Client: The target is a cupin from Enterobacterales: MYRDIYFFDGRSVIRNFQDEYDNLVTFGFMVKGKYRWLAETTEHFRIYSGEAYFIIEGKRTLVQSGDEIIVPKNLTFEVEVTEHLDYRCFYD

The starting minibinder is: MRQIESDDEDSEEWRKIVEALKKLDINKSPEELISSYKEFAKENNFSDENAEILLRMLEVIISV

Structure prediction before any mutation:
């Protein structure tokens, strides 16, 4: 059953599900563009394909396929996607 | 995560993508879904870029 699917402005989609240990996991896709997000809880991004800069507390970090980046709880952050981005997100 | 702000304008093609993906038939196999959404993109004269976007978003929805 396909559920917990959300579409966002700027052409992004996510799907949430529970893994085998009942942990929340997000599959996501961001089309090339600029995004501004709030991390309501700490977010662990794992990049599967594409390229983007994460801007966290004013620091720009390049991420590409295979990279991981962590966004601390309660921070706004920006994602500047330069190649359509496929990722998974895990939560503390 | 929660989206705060967007600079992008809605486009007719973006709205068609979202509407089509919301109507996804859960009784079709992944292969049937991929085939039908390819045909949808052709029928609606999507650019190659927007057809790619549609299919990659479909993959997010049907992947496990």

How does it sit?

Consultant: All structures and binding outcomes here are computed, not measured. The binder's opening strand pairs with the target's backbone at Arg36 and Leu38, while binder Met1 rests against target Trp37, Phe45 and Tyr87. Its first helix covers target Phe7. Its third helix lies across target strands bearing Val13, Phe27 and Phe29, with binder Arg56 reaching target Asp86. Each mutant is compared with the best design so far, called the template.

Client: Would aspartate in place of Gln3, with tyrosine in place of Ile62, strengthen the binder's grip?

Consultant: No, the predicted grip is far weaker. Gln3 lies against target Phe8, Asp9 and Trp37, and Ile62 against target Tyr2. The mutant cannot be placed reliably. Repulsion from target Asp9 is plausible, but either swap could be responsible.

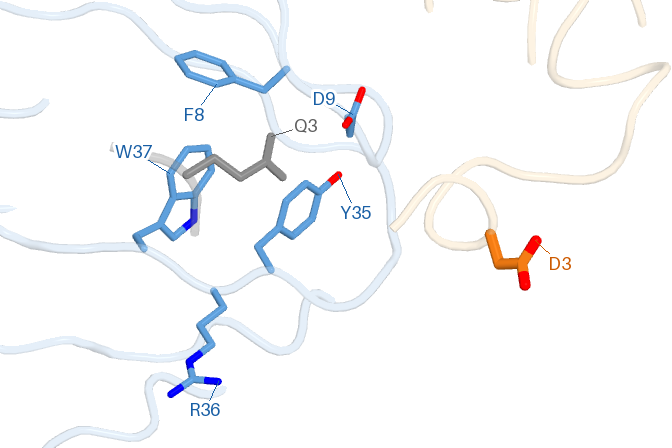
Aspartate (orange) in place of Gln3 (gray), overlaid on the earlier pose, with target Phe8, Asp9 and Trp37 in blue. In every panel, a dashed line is a polar contact in that particular model; the discussion ignores those that don't recur across predictions.

Client: Is lysine in place of Arg2, with tyrosine in place of Leu24, better, worse or a tie?

Consultant: A predicted tie, so the template stays. Lysine keeps the backbone pairing with target Leu38 and touches target Glu40, though without arginine's salt bridge. Binder residue 24 leaves target Tyr2 and only grazes Ile5. Neither lost contact appears essential.

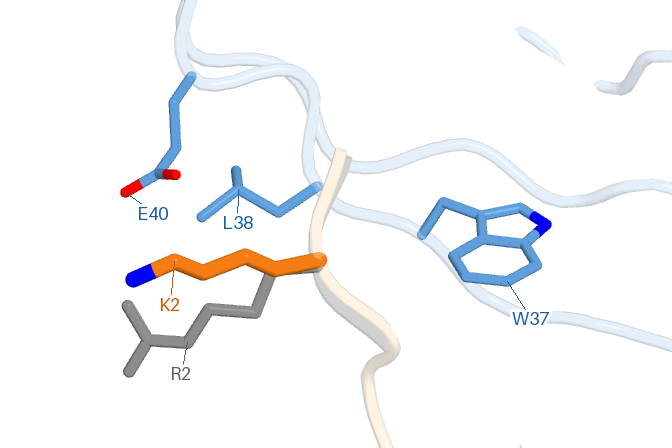
Lysine in place of Arg2, beside target Trp37, Leu38 and Glu40.

Client: What would you expect valine in place of Arg56 to do to binding?

Consultant: I would expect it to weaken greatly. Arginine lies on target Phe29, hydrogen-bonds to Ser49 and forms a salt bridge with Asp86. With valine, no dependable pose emerges. A short, beta-branched side chain may both cover this surface poorly and suit the helix badly.

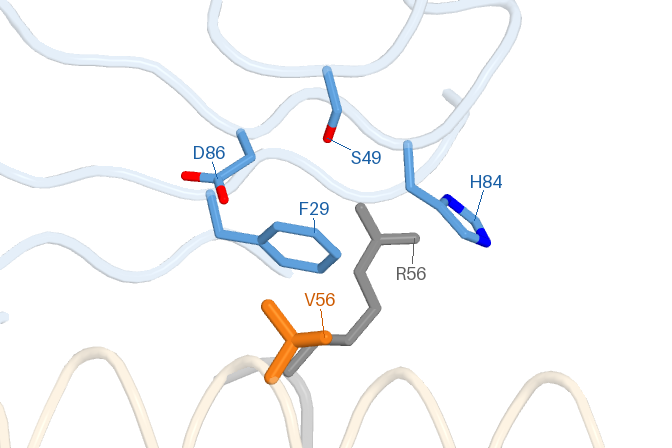
Valine in place of Arg56, with target Phe29, Ser49, His84 and Asp86.

Client: With aspartate in place of Glu5 and leucine in place of Trp14, would the binder hold more firmly?

Consultant: No, about as firmly in the prediction, so neither is kept. Glu5 only brushes target Arg36, whereas aspartate pairs with its backbone. Leucine gives up most of tryptophan's contact with target Arg11. Gains and losses may cancel.

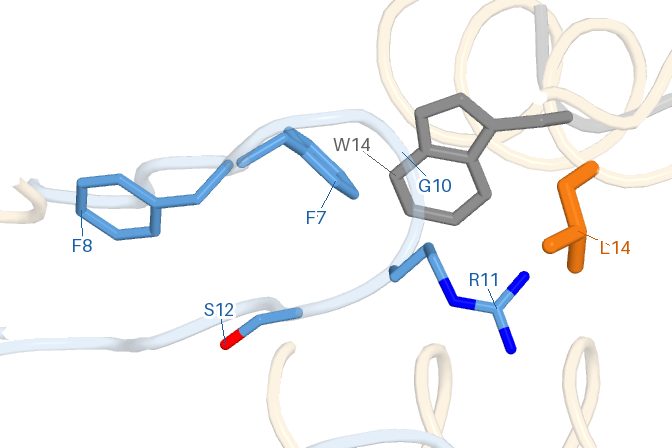
Leucine in place of Trp14, near target Gly10 and Arg11.

Client: Would phenylalanine in place of Gln3 strengthen the grip?

Consultant: Yes, predicted binding strengthens, and this becomes the template. The ring keeps glutamine's target neighbours, Phe8, Asp9 and Trp37, while losing a hydrogen bond to the Asp9 backbone. Two of those neighbours are aromatic, so nonpolar packing probably outweighs that bond. Binder Met1 also gains contacts with target Cys89 and Tyr91.

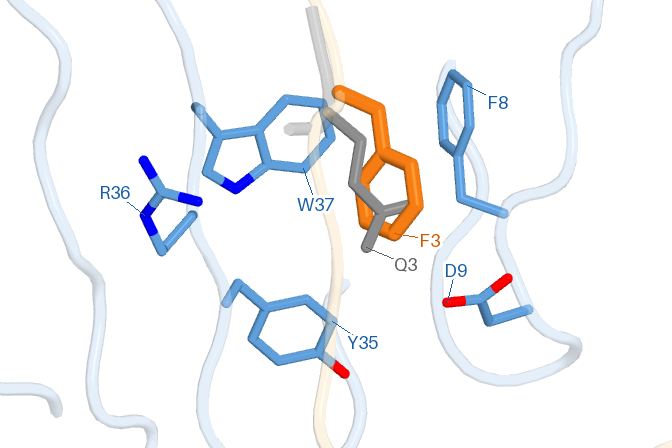
Phenylalanine in place of Gln3, beside target Phe8, Asp9 and Trp37.

Client: How would you tag glutamine in place of Lys22: better, worse or tie?

Consultant: A tie, as modelled, and lysine stays. Both side chains lean on target Phe7 from the first helix, which suggests that this contact needs no positive charge.

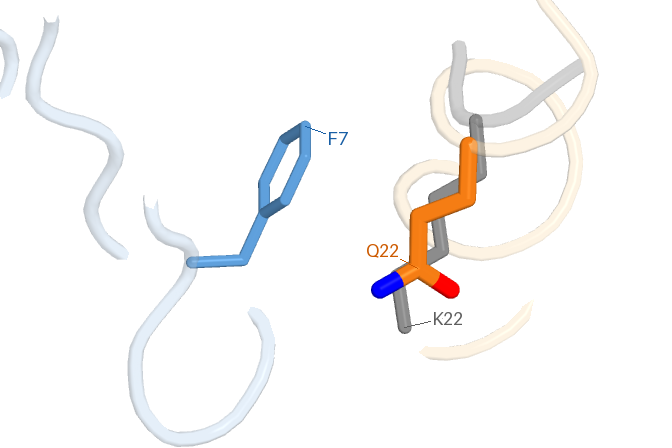
Glutamine in place of Lys22, next to target Phe7.

Client: What should I expect from aspartate in place of Arg56 plus leucine in place of Ile61?

Consultant: Much weaker predicted binding. Leucine preserves isoleucine's contacts with target Ile5 and Arg15. Aspartate still touches target Phe29 but loses the bonds to Ser49, His84 and Asp86. Putting an acid near target Asp86 is the likelier problem, although the swaps are not separated.

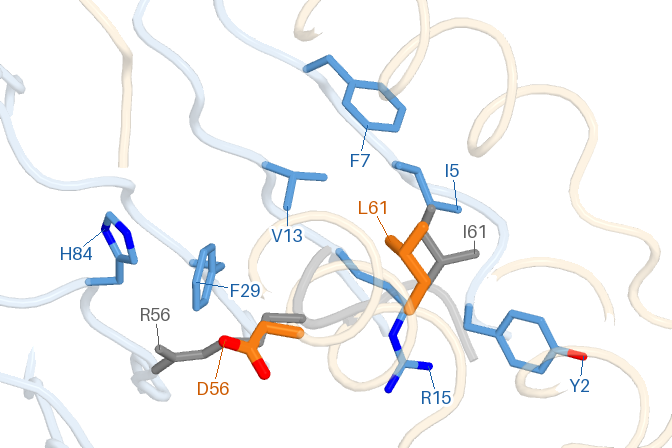
Leucine in place of Ile61 and aspartate in place of Arg56, with target Ile5, Arg15, Phe29 and His84.

Client: Would the binder hold more firmly with glutamate in place of Ser6?

Consultant: No, it is predicted to hold far less firmly. In the template, this strand serine hydrogen-bonds to target Asp9 and touches Tyr35. Glutamate instead presses against target Asp9 and Gly10, bonding to the latter's backbone. A longer, negative side chain beside an aspartate probably costs more than that bond returns.

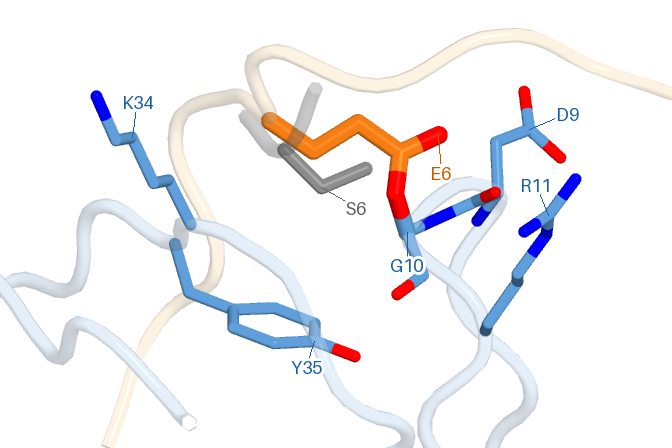
Glutamate in place of Ser6, near target Asp9, Gly10 and Tyr35.

Client: Would leucine in place of Trp14, with valine in place of Ile61, tighten the grip?

Consultant: Yes, computed binding is stronger, and both enter the template. The smaller residues keep the main contacts: leucine with target Arg11, though no longer Val31, and valine with target Ile5 and Arg15. Binder Asp8 gains contacts with target Arg11, Gly33 and Lys34. Less bulk may let that loop settle, but neither swap earns the credit alone.

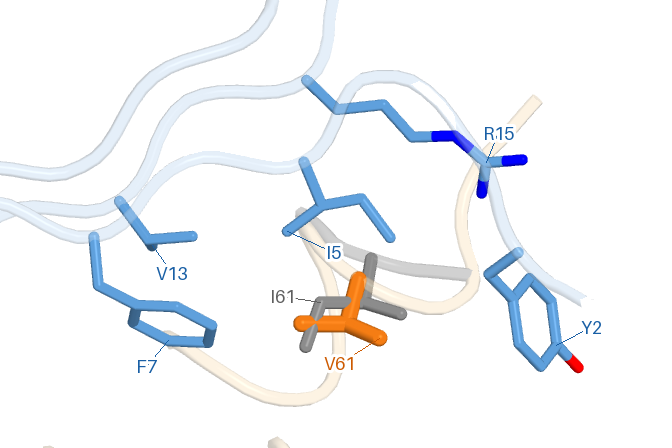
Valine in place of Ile61, among target Ile5, Val13 and Arg15.

Client: Better, worse or tie for tyrosine in place of Glu5 and threonine in place of Val18?

Consultant: Worse, by prediction. Tyrosine keeps the strand pairing with target Arg36 but trades glutamate's salt bridge for a hydrogen bond. Threonine touches target Phe7 and Gly10 as valine does, while bringing a hydroxyl to a largely nonpolar contact. Either change could account for the loss.

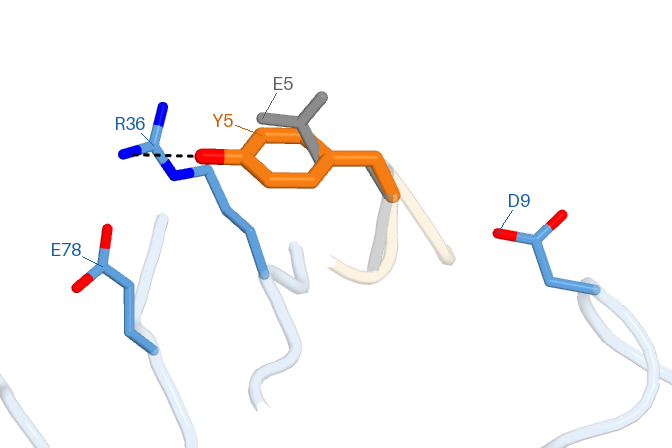
Tyrosine in place of Glu5, with target Asp9, Arg36 and Glu78.

Client: What, if anything, would methionine in place of Val61 do to binding?

Consultant: Probably nothing, according to the prediction, so valine stays. Methionine keeps target Ile5 and reaches Phe7, but the backbone hydrogen bond to target Arg15 disappears. The extra packing may just offset that loss.

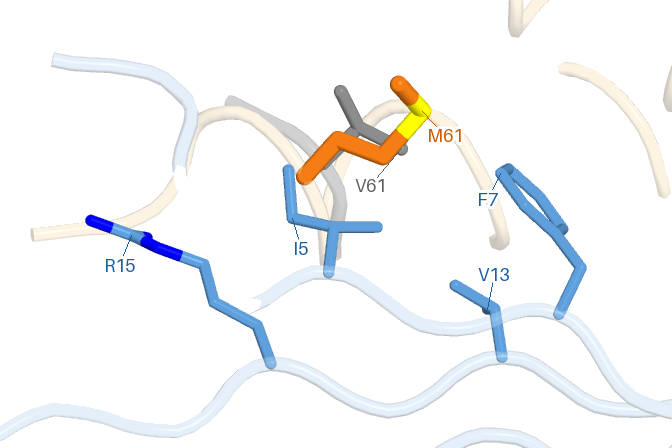
Methionine in place of Val61, near target Ile5, Phe7 and Arg15.

Client: With aspartate in place of Ile4, would the hold be firmer?

Consultant: No, the modelled hold is far weaker. Isoleucine pairs with the backbone of target Arg36 and nestles against Trp37, Leu38 and Thr76. Aspartate makes no lasting contact, and binder Met1 also loses target Trp37, Glu43 and Phe45. Nonpolar packing here probably anchors this end of the binder.

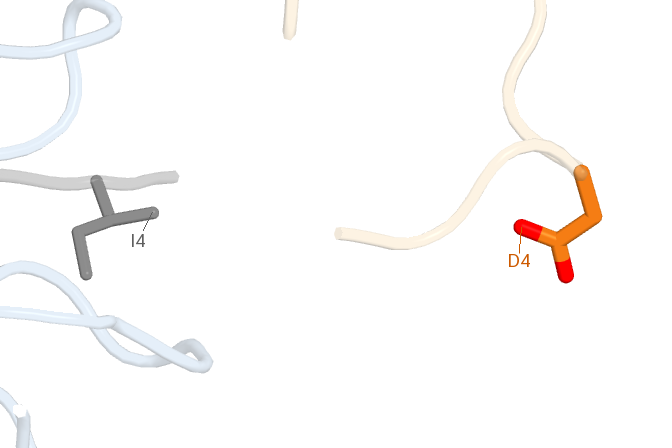
Aspartate in place of Ile4, with the old binder overlaid on the new pose and no target residue near enough to draw.

Client: Would alanine in place of Asp10 and glutamine in place of Val64 strengthen binding?

Consultant: Yes, the prediction is stronger, and both join the template. Neither original loop residue touches the target consistently. Alanine now rests on target Gly10, while glutamine skims target Phe17 and Phe27. Removing an acid near target Asp9 may help, but the two contributions cannot be told apart.

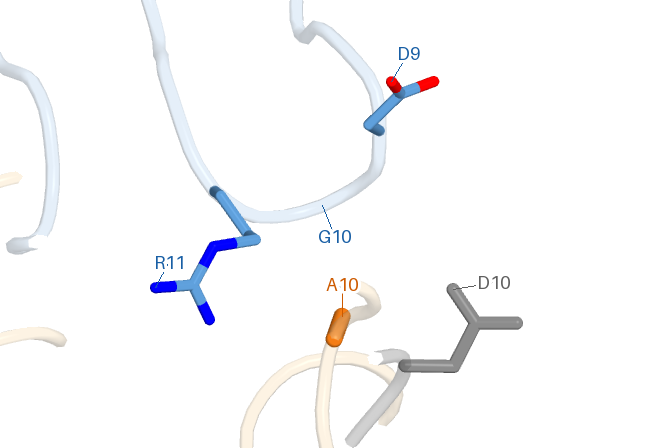
Alanine in place of Asp10, beside target Asp9, Gly10 and Arg11.

Client: Which tag fits proline in place of Glu9 with lysine in place of Met57?

Consultant: Worse, by a large predicted margin. Binder residue 9 hardly meets the target either way. Met57 lies against target Arg11, Val13 and Phe29; lysine keeps the last two and bonds to the backbone of target Gly10. A charge on this nonpolar patch may be costly. Proline might also reshape the loop, where binder Asp8 loses target Arg11 and Lys34.

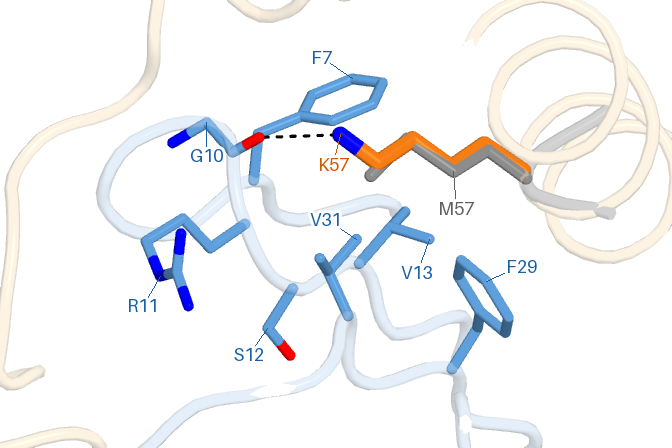
Lysine in place of Met57, among target Gly10, Arg11, Val13 and Phe29.

Client: What do you expect from glutamine in place of Glu9 and leucine in place of Arg56?

Consultant: Little change in predicted binding, so the template stands. Leucine stays on target Phe29 but loses arginine's bonds to Ser49, His84 and Asp86. Glutamine gains a hydrogen bond to target Asp9, and binder Ser6 and Asp7 take over target Arg11 from binder Asp8. Those contacts may compensate, or leucine may suit Phe29 and the helix well enough. Arginine is therefore not always required.

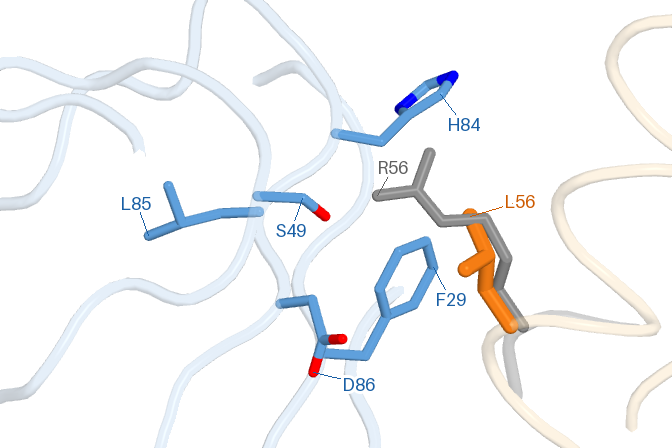
Leucine in place of Arg56, with target Phe29, Ser49, His84 and Asp86.

Client: Would the binder hold more firmly with tyrosine in place of Ile53 and glutamine in place of Arg56?

Consultant: No, far less firmly, as computed. Tyrosine keeps target Val31 and His84, adding a hydrogen bond to the histidine, but loses Phe29. Glutamine retains only target Phe29. The binder's loop shifts just as in the previous mutant, so that shift is no guaranteed rescue. Poorer nonpolar cover of Phe29, on top of losing arginine's bonds, may explain the result, though neither swap is isolated.

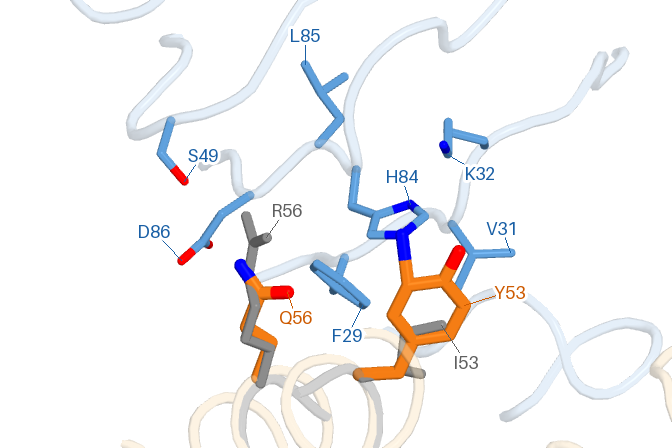
Glutamine in place of Arg56 and tyrosine in place of Ile53, near target Phe29, Val31, His84 and Asp86.

Client: Which design comes out best overall?

Consultant: The template carrying Phe3, Ala10, Leu14, Val61 and Gln64. It is predicted to bind far better than the start, with a confidently modelled interface. Its sequence is: MRFIESDDEASEELRKIVEALKKLDINKSPEELISSYKEFAKENNFSDENAEILLRMLEVVISQ

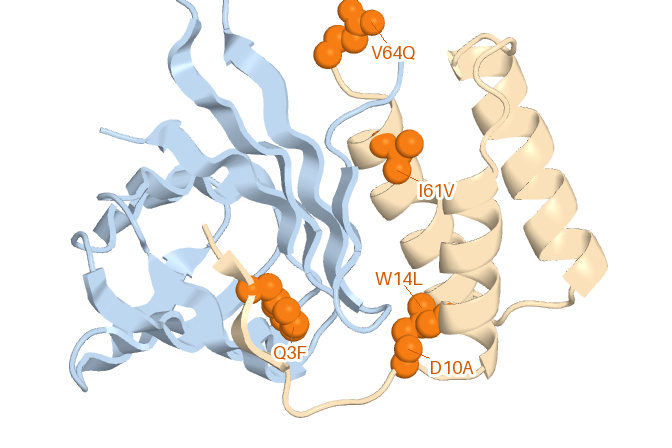
The final complex, with the target pale blue, the binder pale orange and side chains that differ from the start as orange spheres.

Client: What does this target want from a binder?

Consultant: The predictions favor a strand paired along target Arg36 to Leu38 and secured by nonpolar side chains: binder Met1, an aromatic ring at position 3 and isoleucine at 4. The best design continues with Glu5 facing target Arg36 and a small serine at 6 bonding to target Asp9.

They also favor a helix laying nonpolar residues at binder positions 53, 57, 60 and 61 across target Ile5, Val13, Phe27, Phe29 and Val31. Arginine is the best-supported choice at binder position 56, where it both covers target Phe29 and reaches Asp86; leucine matches it only in a mutant with a second swap. Binder positions 2, 22 and 24 tolerate the replacements tried, and the gains involving 10, 14, 61 and 64 are supported only as pairs.

The clearest things to avoid are acids at binder positions 4 and 6, and valine at 56. With less certainty, because they come in paired swaps, the predictions also disfavor aspartate at 3 or 56, glutamine at 56 alongside tyrosine at 53, and lysine at 57.